# Shaping a minibinder for toxin CcdB

How does a small protein grip a surface that mixes greasy side chains, charged groups and exposed backbone? This site on toxin CcdB, from Myxococcota, includes a leucine-rich helix and neighbouring loops and strands. A binder must cover the hydrocarbon without stranding polar groups that water would otherwise satisfy.

Target sequence: MAQFDVYKNVRGGKFSLLLDVQTDLLARLATRVVVPMATVKQYGATPISRLNPIFKIQGARYVLVFQELAAIEANGLGEQVGTLAAHRAELVAALDLLLTGI

Starting binder, 94 residues: SFRDRFPSDEAAREFRELLTSFAEDLARLSGEDSPELAAQVVERFARRRRAFARKFGIERSKDAGENFDAPASVLKKLAANPEIFAALASRLLS

A model of the two together, with the target as the first chain:
């Protein structure tokens, strides 16, 4: 389980995938911090460019909704379906934007 | 890197101090049962973040959303969830 791995959301619904943004320094916590992901089709709203980047996972395009990040128990993470670690710079920029506003 | 978000070493250093102050406020809050105190901590950080942007001439991102600067919901999440704050800030404060 590494930062920016992508999992199925065991609750399902519009946010069918979860991006794990928990740092390795905090891997001992009982909870994981996740960014919810919805397909472009199901999201429906106009994505906010830097807070809502779009990536393809298993052939479908997903919007990452950083402003809806949440802490969940690890049992909310299903099967791993991929990783976005190759896009670390863009993902970290979105996390930084939540703190800095700039 | 975090430094790249800012126009200068001075700006990055000052924001890190601001963030450290917020972290200290959140730590004092964690033993308290006071929604009013939590709201004051969030409002203080939000005000200081706006003042920081003005001091360094930093424009807020339009693409962060119509009113991302008013992300009371995100900042309230940080005050209520130390694990969320840690996930966002630990890289920057370590």
């Amino acid at each position: 389980m590494a930062q920016f791995d992508v999992y199925k959301n065991v609750r399902g619904g519009k946010f069918s995938l979860l991006l794990d943004v928990q740092t390795d320094l905090l891997a001992r916590l009982a909870t994981r911090v996740v960014v919810p992901m919805a397909t472009v089709k199901q999201y429906g709203a106009t994505p906010i460019s830097r807070l809502n980047p779009i990536f393809k996972i298993q052939g479908a395009r997903y919007v990452l909704v950083f402003q809806e990040l949440a802490a969940i128990e690890a049992n909310g993470l299903g099967e791993q379906v991929g990783t976005l670690a190759a896009h670390r710079a863009e993902l970290v920029a979105a996390l930084d934007l939540l703190l800095t506003g700039i | 890197s975090f430094r790249d978000r800012f126009p200068s070493d001075e700006a990055a250093r000052e924001f890190r101090e601001l963030l450290t102050s917020f972290a200290e406020d959140l730590a004092r809050l964690s033993g308290e049962d006071s929604p009013e105190l939590a709201a004051q901590v969030v409002e203080r950080f939000a005000r200081r973040r706006r003042a920081f942007a003005r001091k360094f001439g930093i424009e807020r991102s339009k693409d962060a959303g119509e009113n991302f600067d008013a992300p009371a919901s995100v900042l309230k999440k940080l005050a209520a969830n130390p694990e969320i704050f840690a996930a966002l800030a630990s890289r920057l404060l370590s």

Every structure here, and every gain or loss in binding, comes from computation rather than measurement. Each variant is compared with the parent sequence, the best design up to that point.

## The end of the target's helix

Does R49N improve the fit? Arg49, in the binder's second helix, hydrogen-bonds to the backbone of target Leu98 and Leu99 and rests against Leu99 and Thr100. No, predicted binding worsens sharply, and no reliable complex emerges. Arginine's long, positive side chain suits the carbonyls exposed where a helix ends, and asparagine probably cannot reach them.

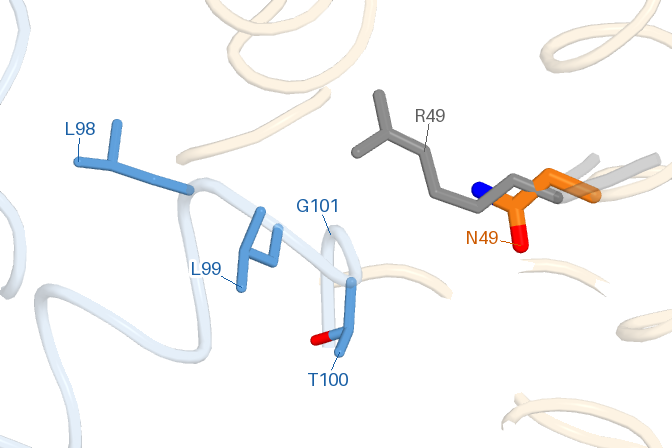
R49N near target Leu98, Leu99, Thr100 and Gly101, with the old side chain gray, the new one orange and target residues blue. In every panel, a dashed line is a polar contact in that particular model; only those that persist from model to model count as bonds in the text.

Does F15L compromise binding? Phe15, in the binder's first helix, lies against target Thr100. Yes, severely, according to the prediction, which leaves the binder's placement uncertain. Leucine is also hydrophobic, but may not fill the space that the flat ring occupies.

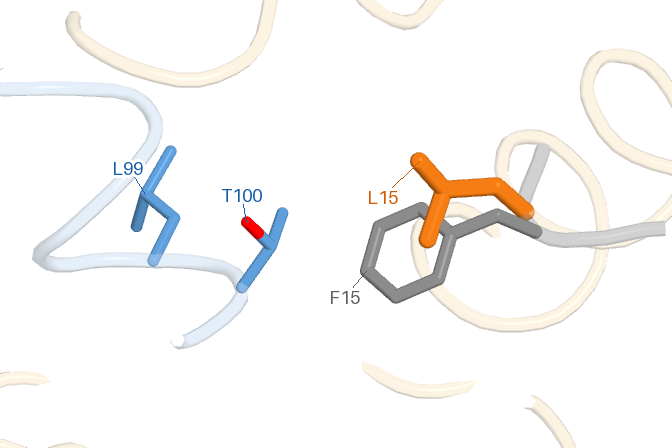
F15L beside target Leu99 and Thr100.

Does R49M/A89I/L92I make a weaker binder? Besides Arg49, it replaces two residues in the binder's fourth helix: Ala89, which grazes target Leu99, and Leu92, which grazes Asp96 and Leu99. Yes, it is predicted to be much weaker, with no dependable binding mode. Methionine cannot supply arginine's hydrogen bonds, though the branched isoleucines may contribute too.

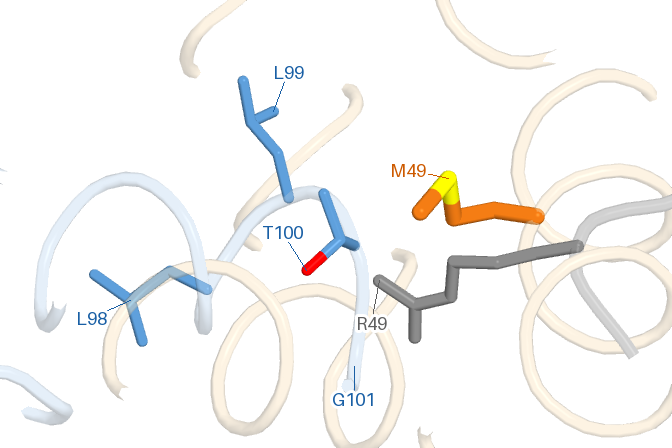
R49M laid onto the parent's pose, with target Leu98, Leu99, Thr100 and Gly101.

Should L19V/R49N/A64S go into affinity maturation? Alongside Arg49, it changes binder Leu19, which touches target Leu99, and Ala64, a loop residue against target Leu97. No, it seems to undermine computed binding badly, and the complex is unresolved. R49N does this alone, so the other substitutions cannot be judged.

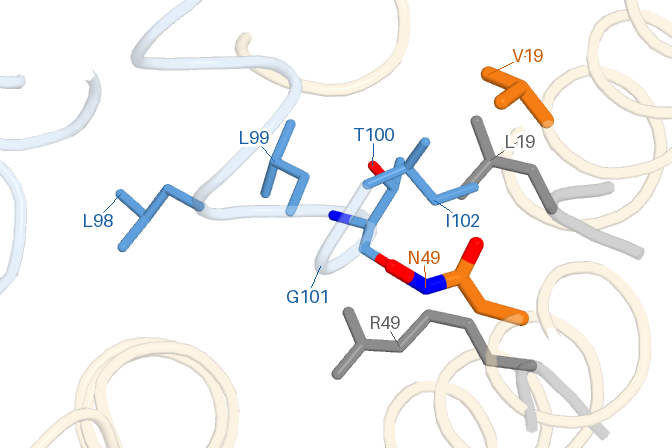
R49N and L19V with target Leu98, Leu99, Thr100, Gly101 and Ile102.

Consider F15Y/F68M/S90Q. Binder Phe15 meets target Thr100, Phe68 in the third helix covers Leu51, Leu97 and Gly101, and Ser90 skims Thr23 and Leu26. Does the combination raise, lower or preserve predicted binding? It lowers it greatly, leaving no trustworthy arrangement. A poorly accommodated hydroxyl at 15 or the lost ring at 68 could be responsible, but neither is isolated.

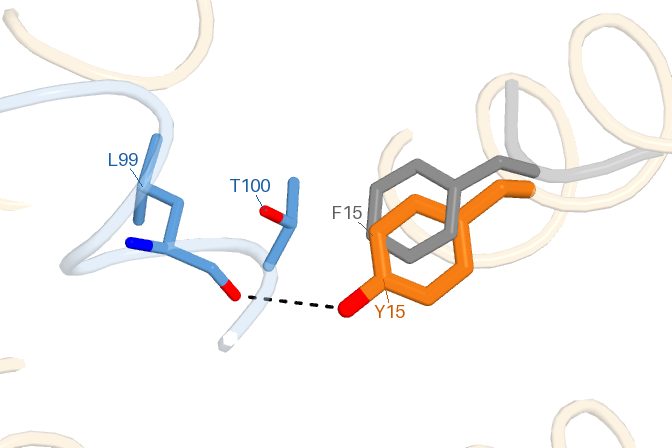
F15Y near target Leu99 and Thr100.

How does R49E, which reverses the charge facing the backbone of target Leu98 and Leu99, affect the favourability of binding? The computed favourability falls steeply, and the binder finds no convincing position. Glutamate ordinarily accepts hydrogen bonds and would likely be repelled by the helix's partially negative end.

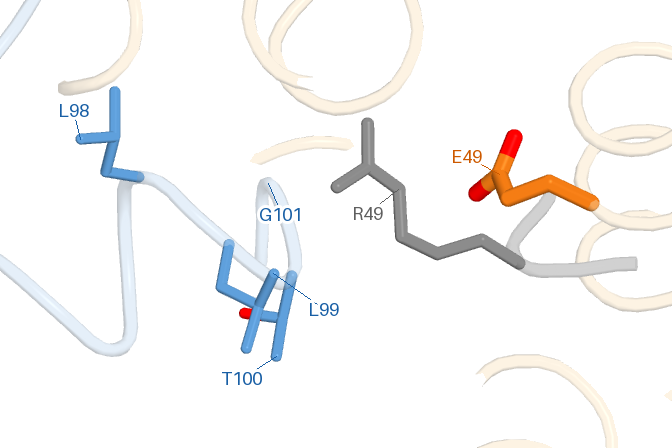
R49E with target Leu98, Leu99, Thr100 and Gly101.

## Binder loops and the surrounding contacts

Does F2R improve complementarity? Phe2, near the binder's amino terminus, only brushes target Asp96 and Thr100. No, predicted binding is far worse, without a credible complex. Such light contacts do not explain the loss, though a new positive charge might disturb binder Arg5 and Arg91, which already pair with Asp96.

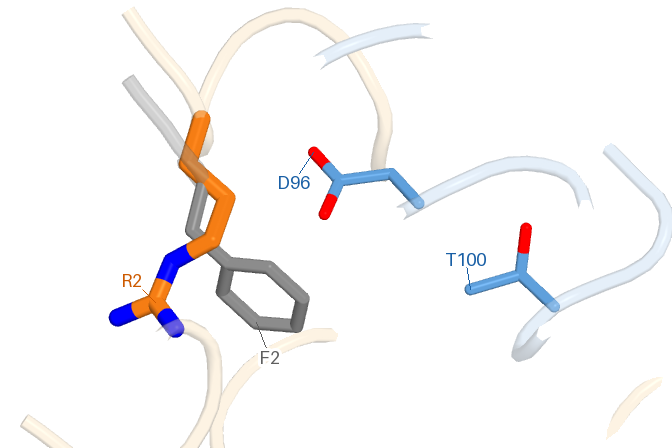
F2R beside target Asp96 and Thr100.

Does I58L compromise binding? Binder Ile58 sits in a loop against the target's last residue, Ile102. No, it is a predicted improvement and joins the parent sequence. Leu58 keeps that contact, while binder Arg60 now approaches target Arg50, a like charge that is hardly an obvious benefit. Moving the side chain's branch outward may let the loop settle more comfortably.

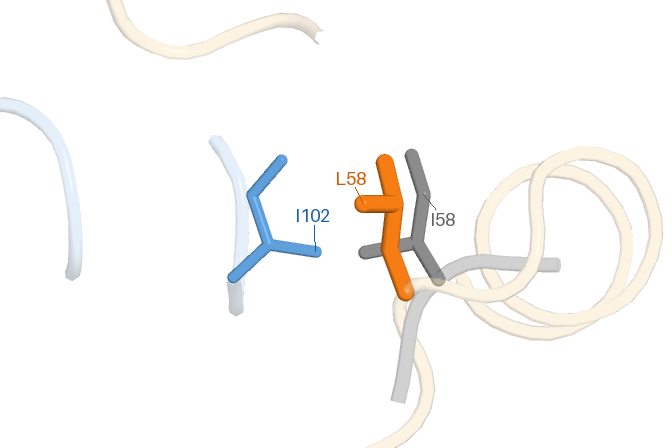
I58L next to target Ile102.

Does K77Y weaken the binder? Lys77, in its third helix, forms a salt bridge with target Glu68 and hydrogen-bonds to the backbone of Leu69. Yes, the modelled loss is large, and docking becomes uncertain. Tyrosine has neither the charge nor the flexibility that apparently suits this acidic loop.

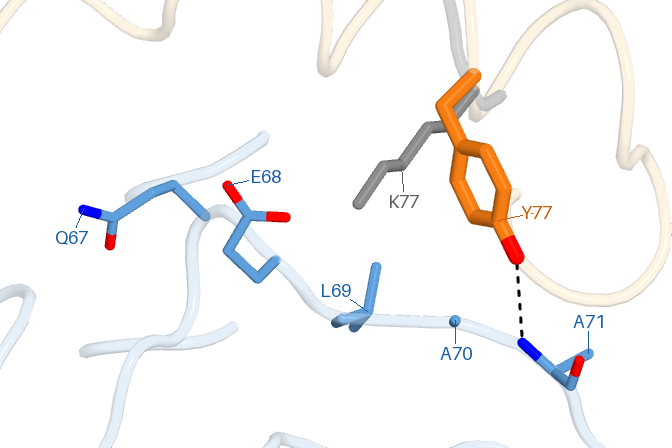
K77Y with target Gln67, Glu68, Leu69, Ala70 and Ala71.

Is R49M, by itself, worth taking into affinity maturation? Binder Arg49 still bonds to the backbone of target Leu98 and Leu99. No, predicted binding suffers heavily, with no reliable complex. Methionine is long but uncharged and donates no side-chain hydrogen bonds, suggesting that reach alone is insufficient.

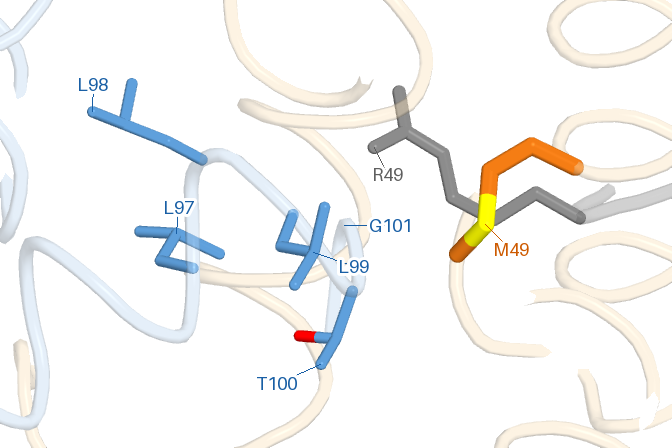
R49M laid onto the parent's pose, with target Leu97, Leu98, Leu99, Thr100 and Gly101.

Consider F2V. In the current parent sequence, Phe2 leans on target Asp96 and Thr100. What happens to predicted binding? It rises, and the substitution is carried forward. Val2 makes no lasting contact with the target, so no new interaction explains the gain. Given the arginine result, this position may simply prefer something small and uncharged.

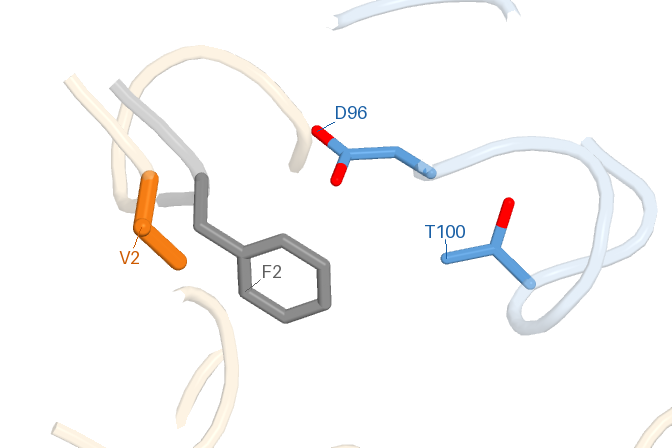
F2V near target Asp96 and Thr100.

## The target's leucine patch and its rim

How does L88M affect the favourability of binding? Leu88, in the binder's fourth helix, nestles among target Leu69, Leu95, Leu98 and Leu99. The computed favourability drops sharply. Met88 loses Leu95, binder Leu19 loses Leu99, and binder Arg60 moves away from target Arg50. An unbranched chain probably fills this hollow less well.

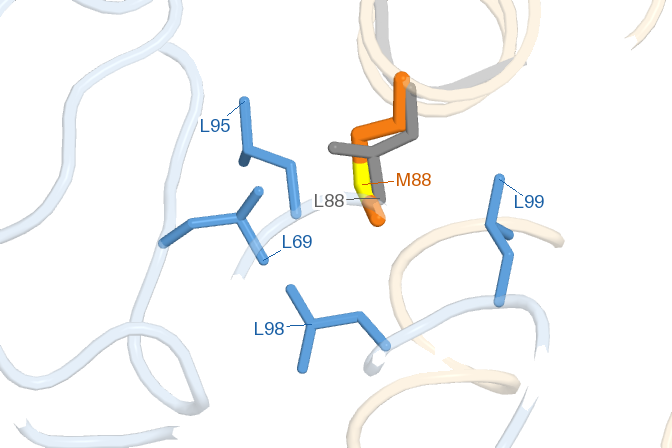
L88M among target Leu69, Leu95, Leu98 and Leu99.

Does F45Y/P71Q/S73R improve the fit? Phe45, in the binder's second helix, grazes target Leu99, while Pro71 and Ser73 in the third have no persistent target partners. Yes, predicted binding improves, and all three enter the parent sequence. Tyr45 hydrogen-bonds to the backbone of Leu99, Gln71 lightly touches Leu97, Leu98 and Gly101, and Arg73 remains unengaged. Binder Ala70 also meets target Gln67. The new hydrogen bond is a plausible cause, but no variant separates the three substitutions.

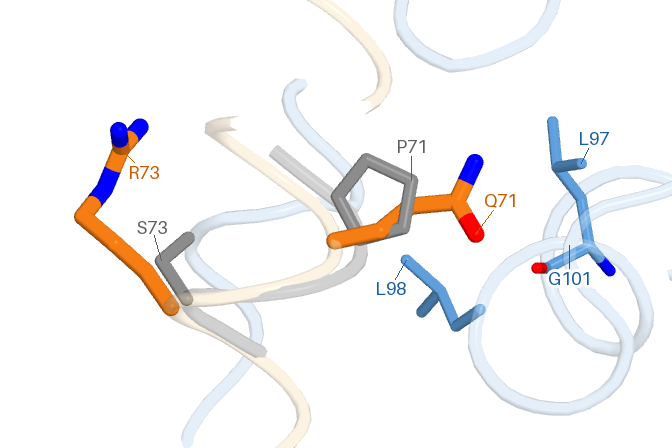
P71Q and S73R with target Leu97, Leu98 and Gly101.

Does N81Y compromise binding? Binder Asn81 lies in the loop before the fourth helix, without sustained target contact. Yes, the predicted penalty is large. Tyr81 is equally detached, yet the binder shifts. Its Asn67, Phe68 and Gln71 gain contacts around the target helix's end, while Arg5 loses target Ala93 and the Asp96 salt bridge, and Leu19 loses Leu99. Asparagine may help shape the turn that positions these helices.

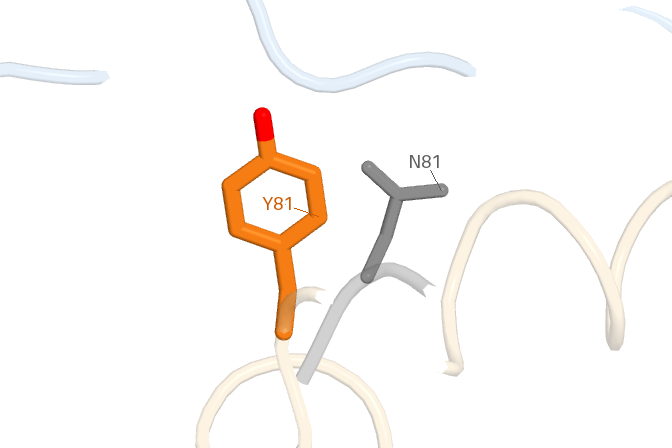
N81Y, with no target residue close enough to be drawn.

Does R49V/L88V/L92Y make a weaker binder? Binder Arg49 bonds to the target backbone and touches Thr100 and Gly101, Leu88 fills the leucine hollow, and Leu92 contacts Asp96 and Leu99. Yes, much weaker in the prediction. Val49 retains only Thr100, Val88 loses Leu69, and Tyr92 adds a hydrogen bond to Asp96. Elsewhere, binder Phe68, Gln71 and Ile84 gain contacts, while Arg5, Phe6 and Phe85 lose some. The shortened side chains probably cost more than tyrosine returns, though their shares are unknown.

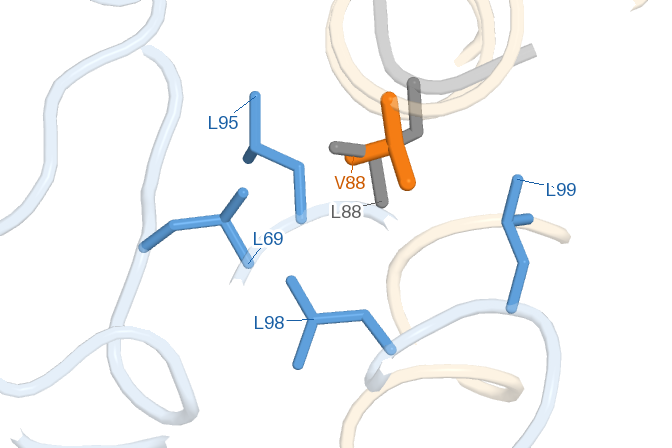
L88V with target Leu69, Leu95, Leu98 and Leu99.

Should L88M go into affinity maturation in this updated parent sequence? Binder Leu88 still touches target Leu69, Leu95, Leu98 and Leu99. No, it again seems to undermine computed binding severely. Met88 misses Leu95 once more, and binder Lys77 loses a hydrogen bond to the backbone of target Gln67. The repetition supports a preference for leucine's shape.

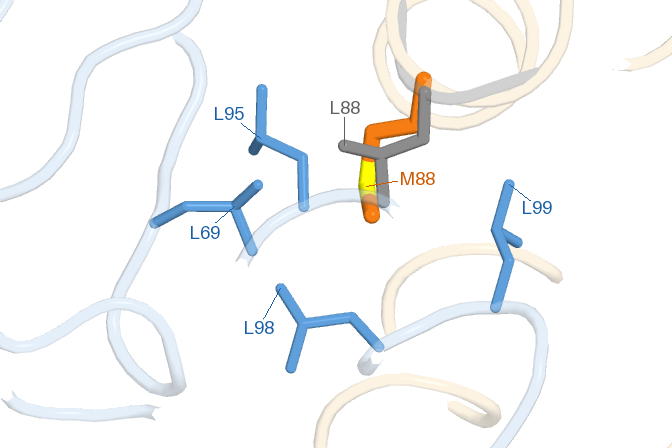
L88M in the updated parent, with target Leu69, Leu95, Leu98 and Leu99.

Consider A89M, at a binder position that just reaches target Leu99. Does it raise, lower or preserve predicted binding? It lowers it substantially, and no dependable complex results. The slight original contact explains little, but methionine may crowd the interface or the binder's own core.

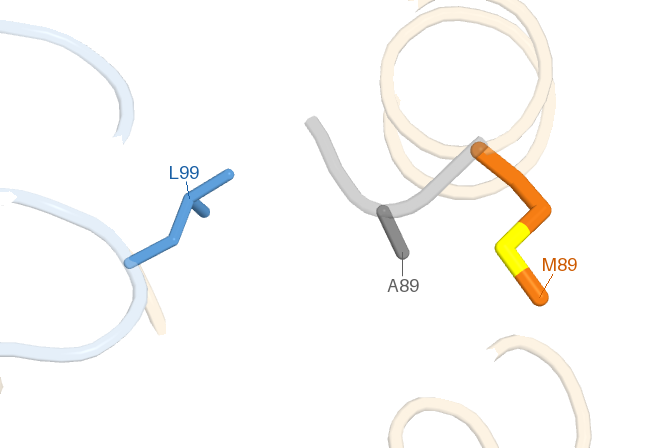
A89M beside target Leu99.

## What does this target want?

The best design carries F2V/F45Y/I58L/P71Q/S73R. Its interface is confidently modelled, and its predicted binding is far better than the starting binder's.

Final sequence: SVRDRFPSDEAAREFRELLTSFAEDLARLSGEDSPELAAQVVERYARRRRAFARKFGLERSKDAGENFDAQARVLKKLAANPEIFAALASRLLS

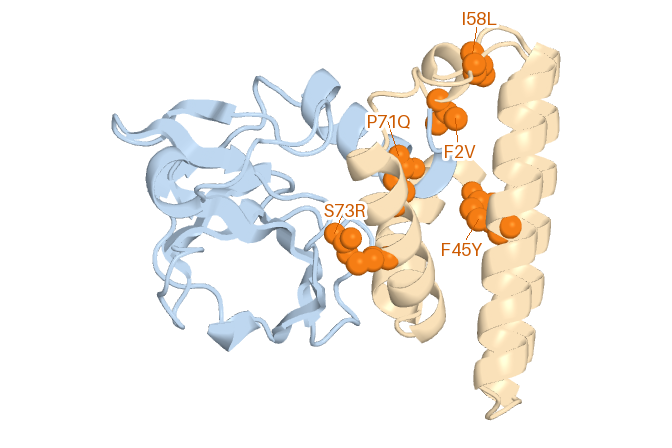
The final complex, with the target pale blue, the binder pale orange and side chains that differ from the start as orange spheres.

The predictions favor a hydrophobic centre edged by well-placed hydrogen-bond donors. Binder Leu88 fits the target's leucine hollow, with Leu19, Ile84, Phe85 and Leu92 covering the surrounding surface. Phe15 suits target Thr100, and Leu58 suits Ile102. Arg49 supplies a long, positive donor to the backbone of Leu98 and Leu99, joined at Leu99 by Tyr45, whose separate value is untested. Lys77 serves the backbone of target Gln67 and Leu69, while Arg5 and Arg91 pair with Asp96.

The predictions disfavor short, nonpolar or acidic replacements for binder Arg49, leucine at 15, tyrosine at 77 and methionine at 88. They also warn against assuming that positions with little target contact are free to grow: valine at 2, asparagine at 81 and alanine at 89 all fare better than the larger residues tried.